The surface that this nanobody covers on the PARCEL domain protein of Mycoplasma leachii is made almost entirely of loops. Aromatic and aliphatic side chains lie among polar ones there, and stretches of backbone are open to hydrogen bonding. All structures and binding effects described here are computed rather than measured, and they may be mistaken.

Target: MFSKTKLFNGDITKWNISNVTSMRQMFQGAKGFKRSLSSWKPIKVTHAKDFRKDAESNIPKENLPKFSEEILKTL

Starting nanobody: QVQLVESGGGLVQAGGSLRLSCAASGSSYSFNAMGWYRQAPGKQRDFLAVIFRNGFTLYADSVKGRFTISRDNAKNTAYLQMNSLKVEDTAVYYCAAITFRTSLFEYWGQGTQVTVSS

A model of the two together, with the target as the first chain:
């Protein structure tokens, strides 16, 4: 029962990522990931290349963290 | 068949340190994330730390500054360095791993006991 901790499957969206500076390749190849990350507001991220590489259809734009337009161009 | 095995637990005096290891077998690929949780008797399992394949880490506030998670992707192994241990850190410590490759799978170890004595 508790093998399905909300922190991996249900609660990752509640993690405090405000001090993260790089999300490079964080969900690369994550074809099984179906949660929205739109609650993430990565105000300090400067590098996010390949964030969702090989998983673009699984993590559509509306499910991405709220990246700046500049960072979005680099994905 | 994926198996996670924790090691490095035991008895330690308050103020001491322990290093936990979590070795994965039965997987030919790096997990997207590996993490550590703990459960004290009669309490819910609490999140401690997670590390992603790219090196990104997060910590629970209760252990930030005292615990450090790391991983060796080539060995599919995660580590938890625990410093400045307190009696309230006494718990069973569980390793977890997650993959998102084809679908979301979570794997858990059987746990290792950490007991901190005053």
């Amino acid at each position: 029962m508790f093998s399905k901790t909300k922190l991996f499957n249900g609660d990752i969206t509640k993690w405090n990522i405000s001090n993260v500076t790089s999300m490079r390749q964080m969900f690369q190849g994550a074809k099984g990931f179906k949660r929205s990350l739109s609650s993430w507001k990565p105000i300090k991220v400067t590098h996010a290349k390949d964030f969702r590489k090989d998983a673009e259809s699984n993590i559509p734009k509306e499910n991405l963290p709220k990246f700046s337009e500049e960072i979005l161009k680099t994905l | 068949q994926v198996q996670l095995v924790e090691s490095g637990g035991g008895l330690v005096q308050a103020g001491g340190s322990l290093r936990l290891s979590c070795a994965a077998s039965g997987s030919s690929y790096s997990f997207n994330a590996m993490g550590w949780y703990r459960q004290a008797p009669g309490k819910q399992r609490d999140f401690l730390a997670v590390i992603f394949r790219n090196g990104f880490t997060l910590y629970a506030d209760s252990v930030k500054g005292r615990f450090t998670i790391s991983r060796d992707n080539a060995k599919n192994t995660a580590y938890l360095q625990m410093n400045s241990l307190k009696v309230e850190d006494t718990a069973v410590y569980y390793c977890a791993a997650i993959t998102f490759r084809t679908s979301l799978f979570e794997y858990w170890g059987q746990g290792t006991q950490v007991t901190v004595s005053s």

Residues are numbered sequentially along each chain, not by an antibody convention. The binder meets the target mainly through its CDR2 and CDR3 loops, with help from CDR1 and the framework. Each variant is compared with its parent, the best design up to that point.

## Variant 1: E106I

E106I, in CDR3, is predicted to be unfavorable for binding. The binder's glutamate rests against target F8 and hydrogen bonds to the backbone of N9. With isoleucine, no reliable bound arrangement emerges. A branched hydrocarbon side chain cannot make a hydrogen bond, which suggests that this position needs a polar group to meet the target's backbone.

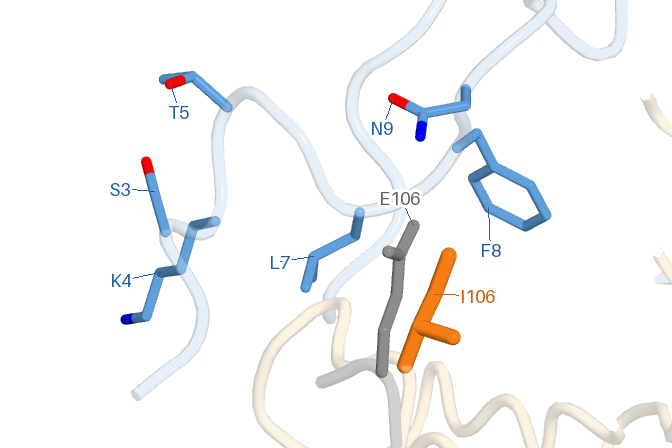
E106I near target L7, F8 and N9, with the old side chain in gray, the new one in orange and the target's residues in blue. Throughout, dashed lines are the polar contacts of just the one model drawn; the discussion ignores those that don't recur across predictions.

## Variant 2: R101T

Placed in the parent, R101T appears inconsequential for predicted binding. This CDR3 arginine only grazes target G29, K31 and G32, and threonine does the same. The binder's W108 loses contact with target T5 at no evident cost. Neither the length nor the charge of arginine seems to matter here, and the parent stays.

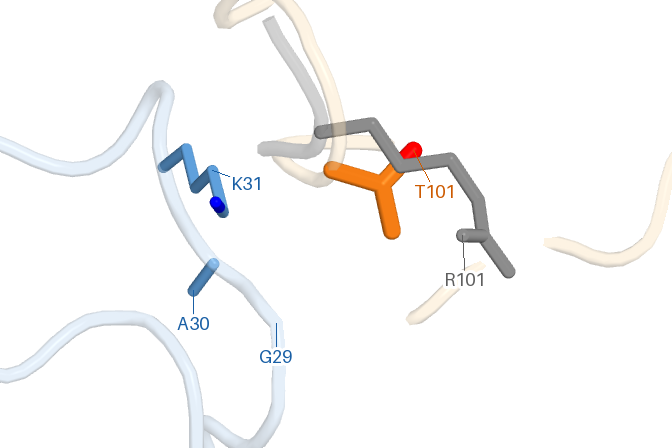
R101T beside target G29, A30 and K31.

## Variant 3: F52A

Against the parent, the F52A variant loses on predicted affinity. The CDR2 phenylalanine lies against target I12, W15 and M26, a hydrophobic cluster well suited to an aromatic ring. With alanine, the complex cannot be modelled with confidence. A methyl group probably leaves too much of that cluster uncovered.

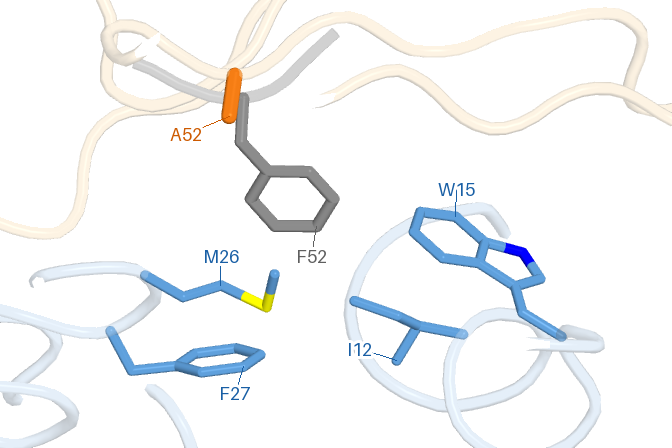
F52A with target I12, W15, M26 and F27.

## Variant 4: F100W

The calculation places F100W level with the parent. In CDR3, phenylalanine contacts target F27, A30 and F33, while its backbone hydrogen bonds to that of K31 and G32. Tryptophan keeps all of this and also presses on G32. Elsewhere, binder V50 parts from target F8, and binder F52 from target I12. The larger ring fits, but those losses may offset its benefit, and it is not adopted here.

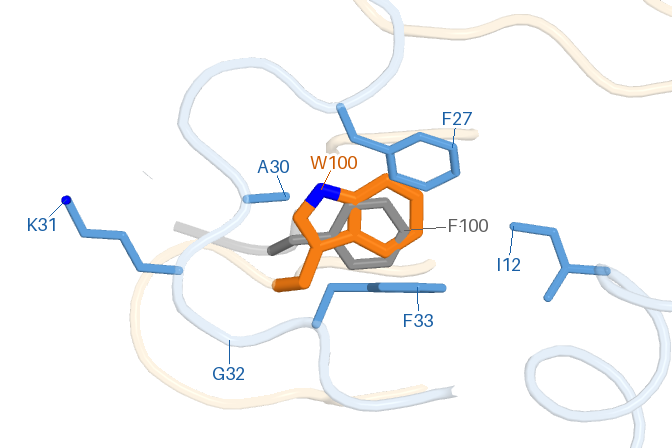
F100W among target F27, A30, K31, G32 and F33.

## Variant 5: V50P

The V50P variant is expected to bind about as strongly as the parent. Valine in CDR2 sits against target F8 and W15, and proline, also compact and nonpolar, meets the same rings. The binder's F47 gains contact with F8, while its F52, L58 and L104 lose target I12, I17 and N9, respectively. Either small side chain seems adequate, and valine remains.

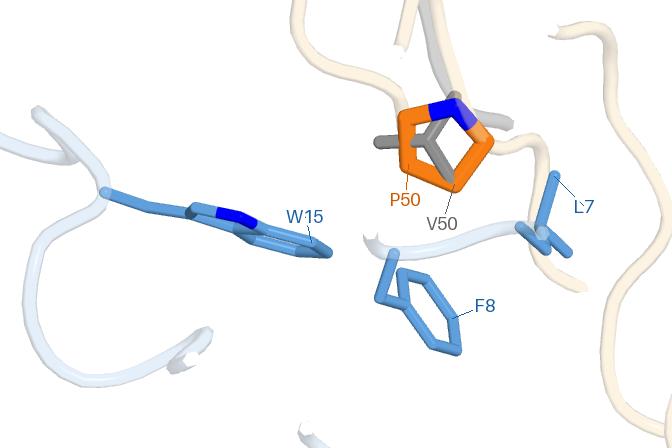
V50P next to target L7, F8 and W15.

## Variant 6: L58V

L58V has no appreciable effect on modelled binding. The CDR2 leucine spans target W15 and I17, whereas the shorter valine reaches only W15. Contacts of binder F52 with target I12, and of binder W108 with target T5, also lapse. Reaching I17 from this position appears dispensable, though the parent keeps its leucine.

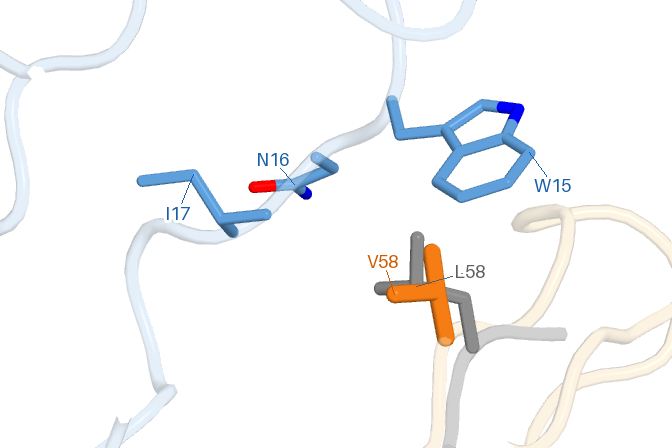
L58V alongside target W15, N16 and I17.

## Variant 7: F100G

In the parent, F100G appears unfavorable to predicted binding. Glycine removes the ring that lies against target F27, A30 and F33, and the binder no longer finds a well-defined placement. The backbone could in principle still pair with K31 and G32, but the loss of hydrophobic bulk and the added flexibility probably undermine that pairing.

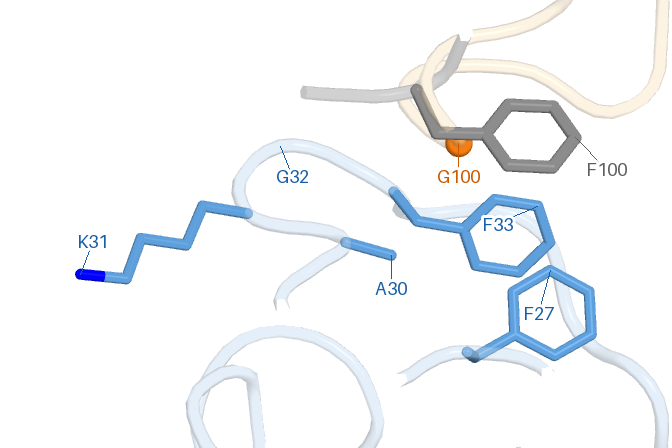
F100G with target F27, A30, K31, G32 and F33.

## Variant 8: L58I

The L58I variant ties with the parent on computed affinity. Isoleucine preserves leucine's contacts with target W15 and I17. Binder E106 gains target L7 but gives up its hydrogen bond to N9, while binder F52 and L104 lose target I12 and N9. Position 58 seems indifferent to the branching of its aliphatic side chain, and the parent is unchanged.

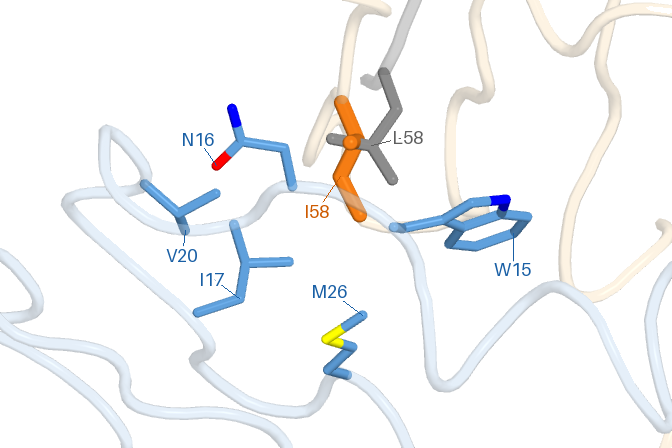
L58I near target W15, I17, V20 and M26.

## Variant 9: N54G

Modelling ranks N54G above the parent. The CDR2 asparagine hydrogen bonds to the backbone of target R24, whereas glycine only brushes R24 and Q25. The binder, however, settles into a different position. Its N32 now hydrogen bonds to the backbone of target Q28, and its Y37 to that of K6 and N9. Binder Y37, F52 and L58 lose their packing against target F8, I12 and I17, respectively.

Glycine may free the loop to allow a better overall fit, worth more than the local bond it sacrifices. This variant becomes the parent.

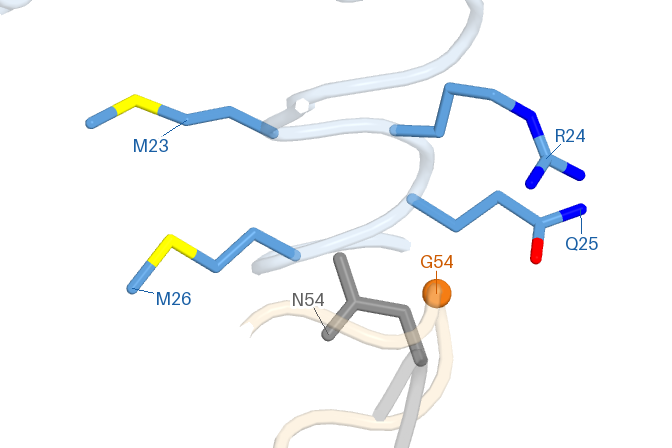
N54G beside target M23, R24, Q25 and M26.

## Variant 10: R53L

The R53L variant is predicted to bind more strongly than the parent. Arginine and leucine at this CDR2 position both lie against target Q25 and Q28, so the contacts do not explain the gain. Leucine may offer similar packing without bringing a positive charge near target R24. The substitution is carried forward.

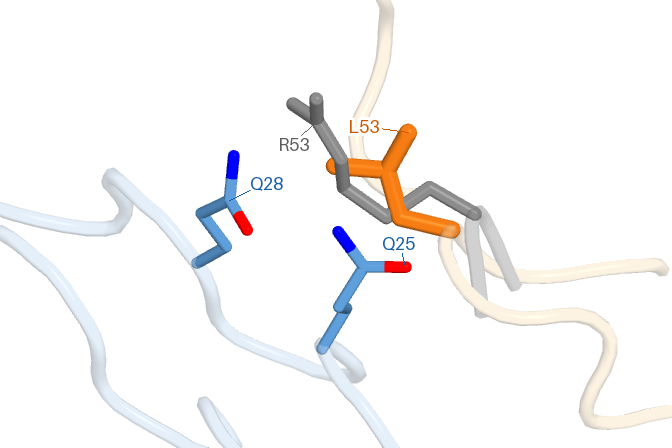
R53L against target Q25 and Q28.

## Variant 11: F52K

F52K is strongly unfavorable in the prediction. In the present parent, the phenylalanine nestles against target F8, W15 and M26. Lysine yields no dependable model of the complex. Alanine withdraws the ring, but lysine also brings a charge into nonpolar surroundings, which plausibly accounts for the severe penalty.

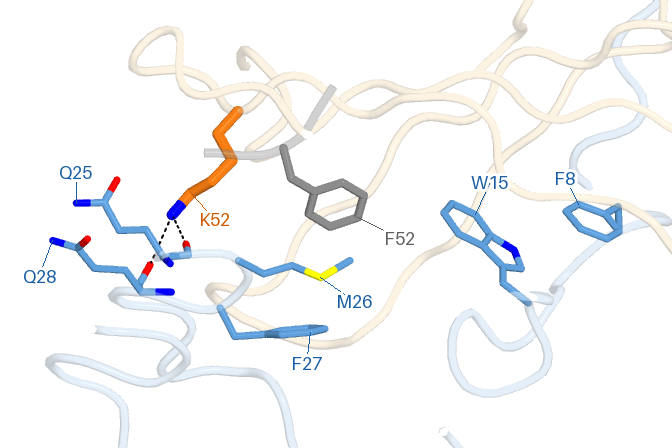
F52K among target F8, W15, M26 and F27.

## Variant 12: E106Q

Introduced into the parent, E106Q seems to make little difference to computed binding. The glutamate now lies along target T5, K6 and L7 and hydrogen bonds to the backbone of K6 and L7. Glutamine retains those bonds without the packing. Binder Y37 also loses its bond to target K6, and binder I98 its contact with target T5.

Taken with E106I, tested in an earlier parent, this suggests that hydrogen bonding matters more here than negative charge. Glutamate stays.

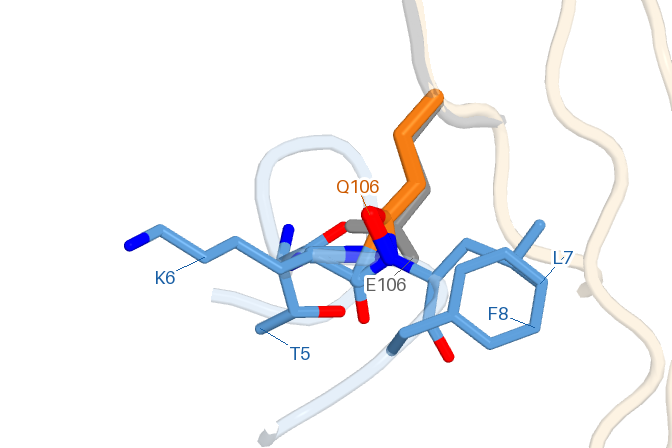
E106Q along target T5, K6, L7 and F8.

## Variant 13: F100W

Against the current parent, the F100W variant wins on predicted affinity. The phenylalanine now touches target F8 as well as F27, A30 and F33. Tryptophan keeps these partners and the backbone bonds to K31 and G32, and adds packing against G32. Binder F52 also gains contact with target F27.

The same substitution is neutral in the starting design, so the repositioning that accompanies N54G may be what lets the larger ring pay off, although R53L is also present. Tryptophan is adopted.

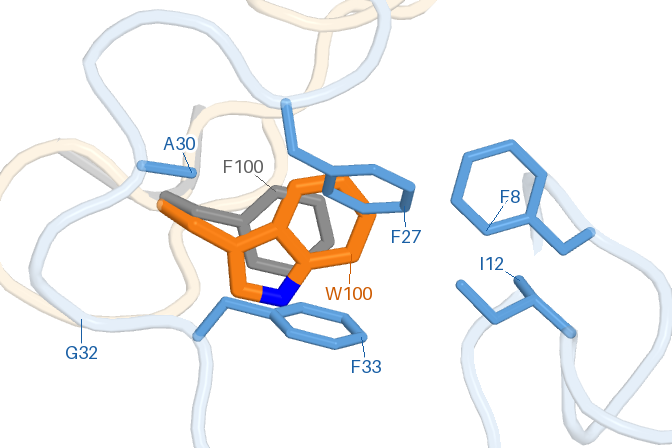
F100W surrounded by target F8, F27, A30, G32 and F33.

## Variant 14: A33I

The computed ranking puts A33I below the parent. Both alanine and isoleucine at this CDR1 position touch target F8, so the extra bulk finds no new partner. Meanwhile, target W15 gains contact with binder V50 and loses it with binder F56. The contacts give no clear cause, but isoleucine may crowd F8 and disturb the neighboring packing. Alanine is retained.

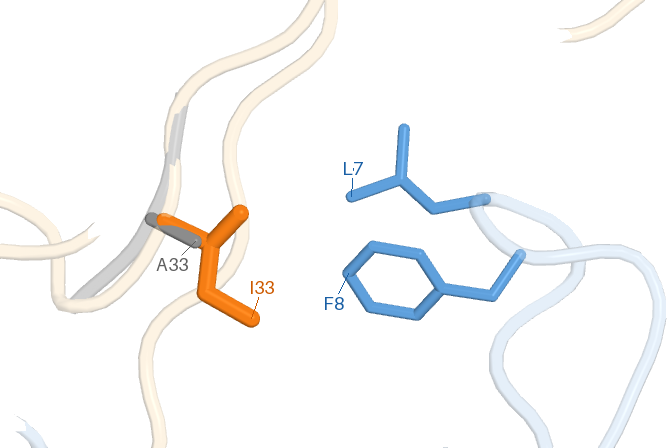
A33I next to target L7 and F8.

## Variant 15: F56A

In the model, the F56A variant binds about as strongly as the parent. The CDR2 phenylalanine covers target W15, I17, V20 and M26, while alanine makes only glancing contact with V20, S22 and M26. Binder F52 also loses target F27. The contacts do not explain why so much packing can go at so little cost, a reminder that an extensive contact need not be an essential one. The parent keeps F56.

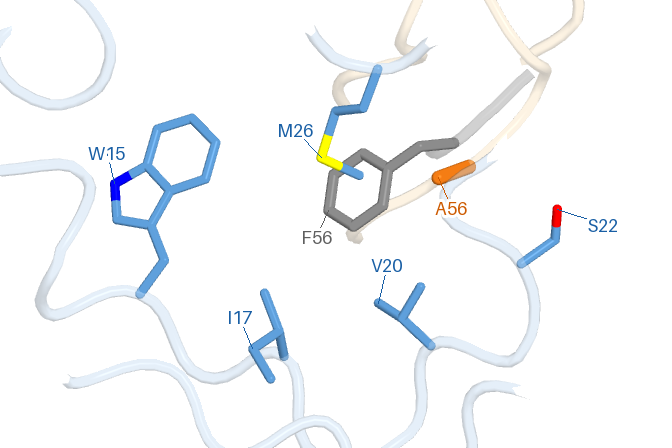
F56A with target W15, I17, V20, S22 and M26.

## Variant 16: G55D

G55D is favorable for predicted binding. The CDR2 glycine has no lasting contact with the target, whereas aspartate hydrogen bonds to target S22 and forms a salt bridge with R24. Binder Y37 regains its packing against target F8, and binder L53 leans on target Q25 rather than Q28. The carboxylate complements a hydroxyl and a positive charge, which probably explains the gain, and it is kept.

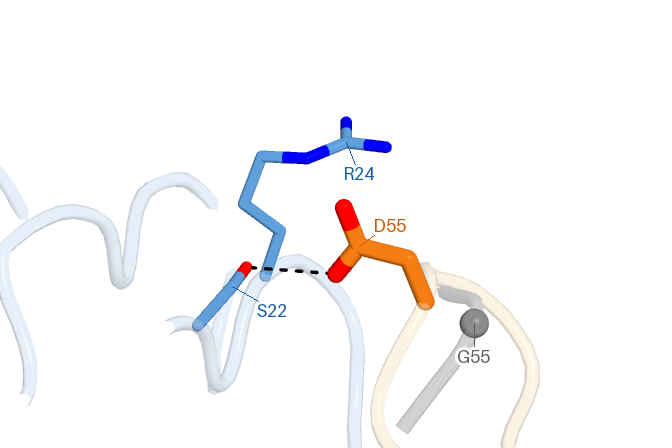
G55D facing target S22 and R24.

## The resulting design

The best design combines R53L, N54G, G55D and F100W. It is predicted to bind far better than the starting nanobody, and its interface is modelled with confidence.

Final nanobody: QVQLVESGGGLVQAGGSLRLSCAASGSSYSFNAMGWYRQAPGKQRDFLAVIFLGDFTLYADSVKGRFTISRDNAKNTAYLQMNSLKVEDTAVYYCAAITWRTSLFEYWGQGTQVTVSS

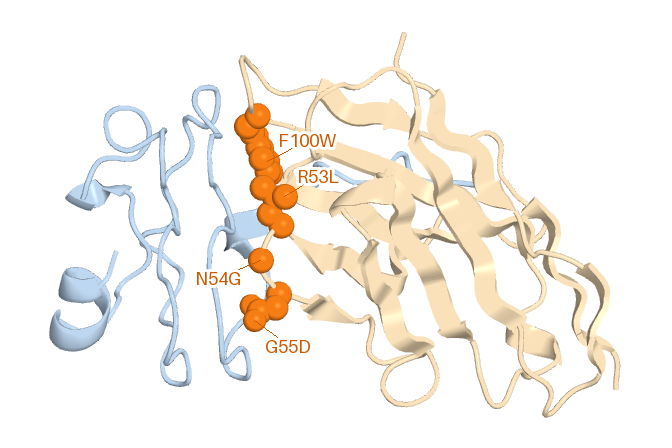
The whole final complex, with the target in pale blue, the binder in pale orange and the side chains that differ from the start as orange spheres.

## What the target asks of a binder

The predictions favor aromatic anchors at binder positions 52 and 100. Phenylalanine at 52 covers target W15, M26 and F27. Tryptophan at 100 lies against target F27, A30, G32 and F33 while its backbone pairs with K31 and G32, though its advantage over phenylalanine depends on the rest of the design.

Around these anchors, the models prefer leucine at 53 against target Q25, glycine at 54, and aspartate at 55 facing target S22 and R24. Position 106 appears to need a hydrogen-bonding side chain, charged or neutral, although it is not among the final model's main contacts. Binder Y37, V50, I98 and W108 cover the target's L7 and F8 region, and binder N32 bonds to the backbone of target Q28.

Binder positions 50, 56, 58 and 101 tolerate the substitutions tried. The predictions argue against stripping the ring from 52 or 100, replacing the polar group at 106 with hydrocarbon, enlarging 33 to isoleucine and, above all, placing a lysine at 52.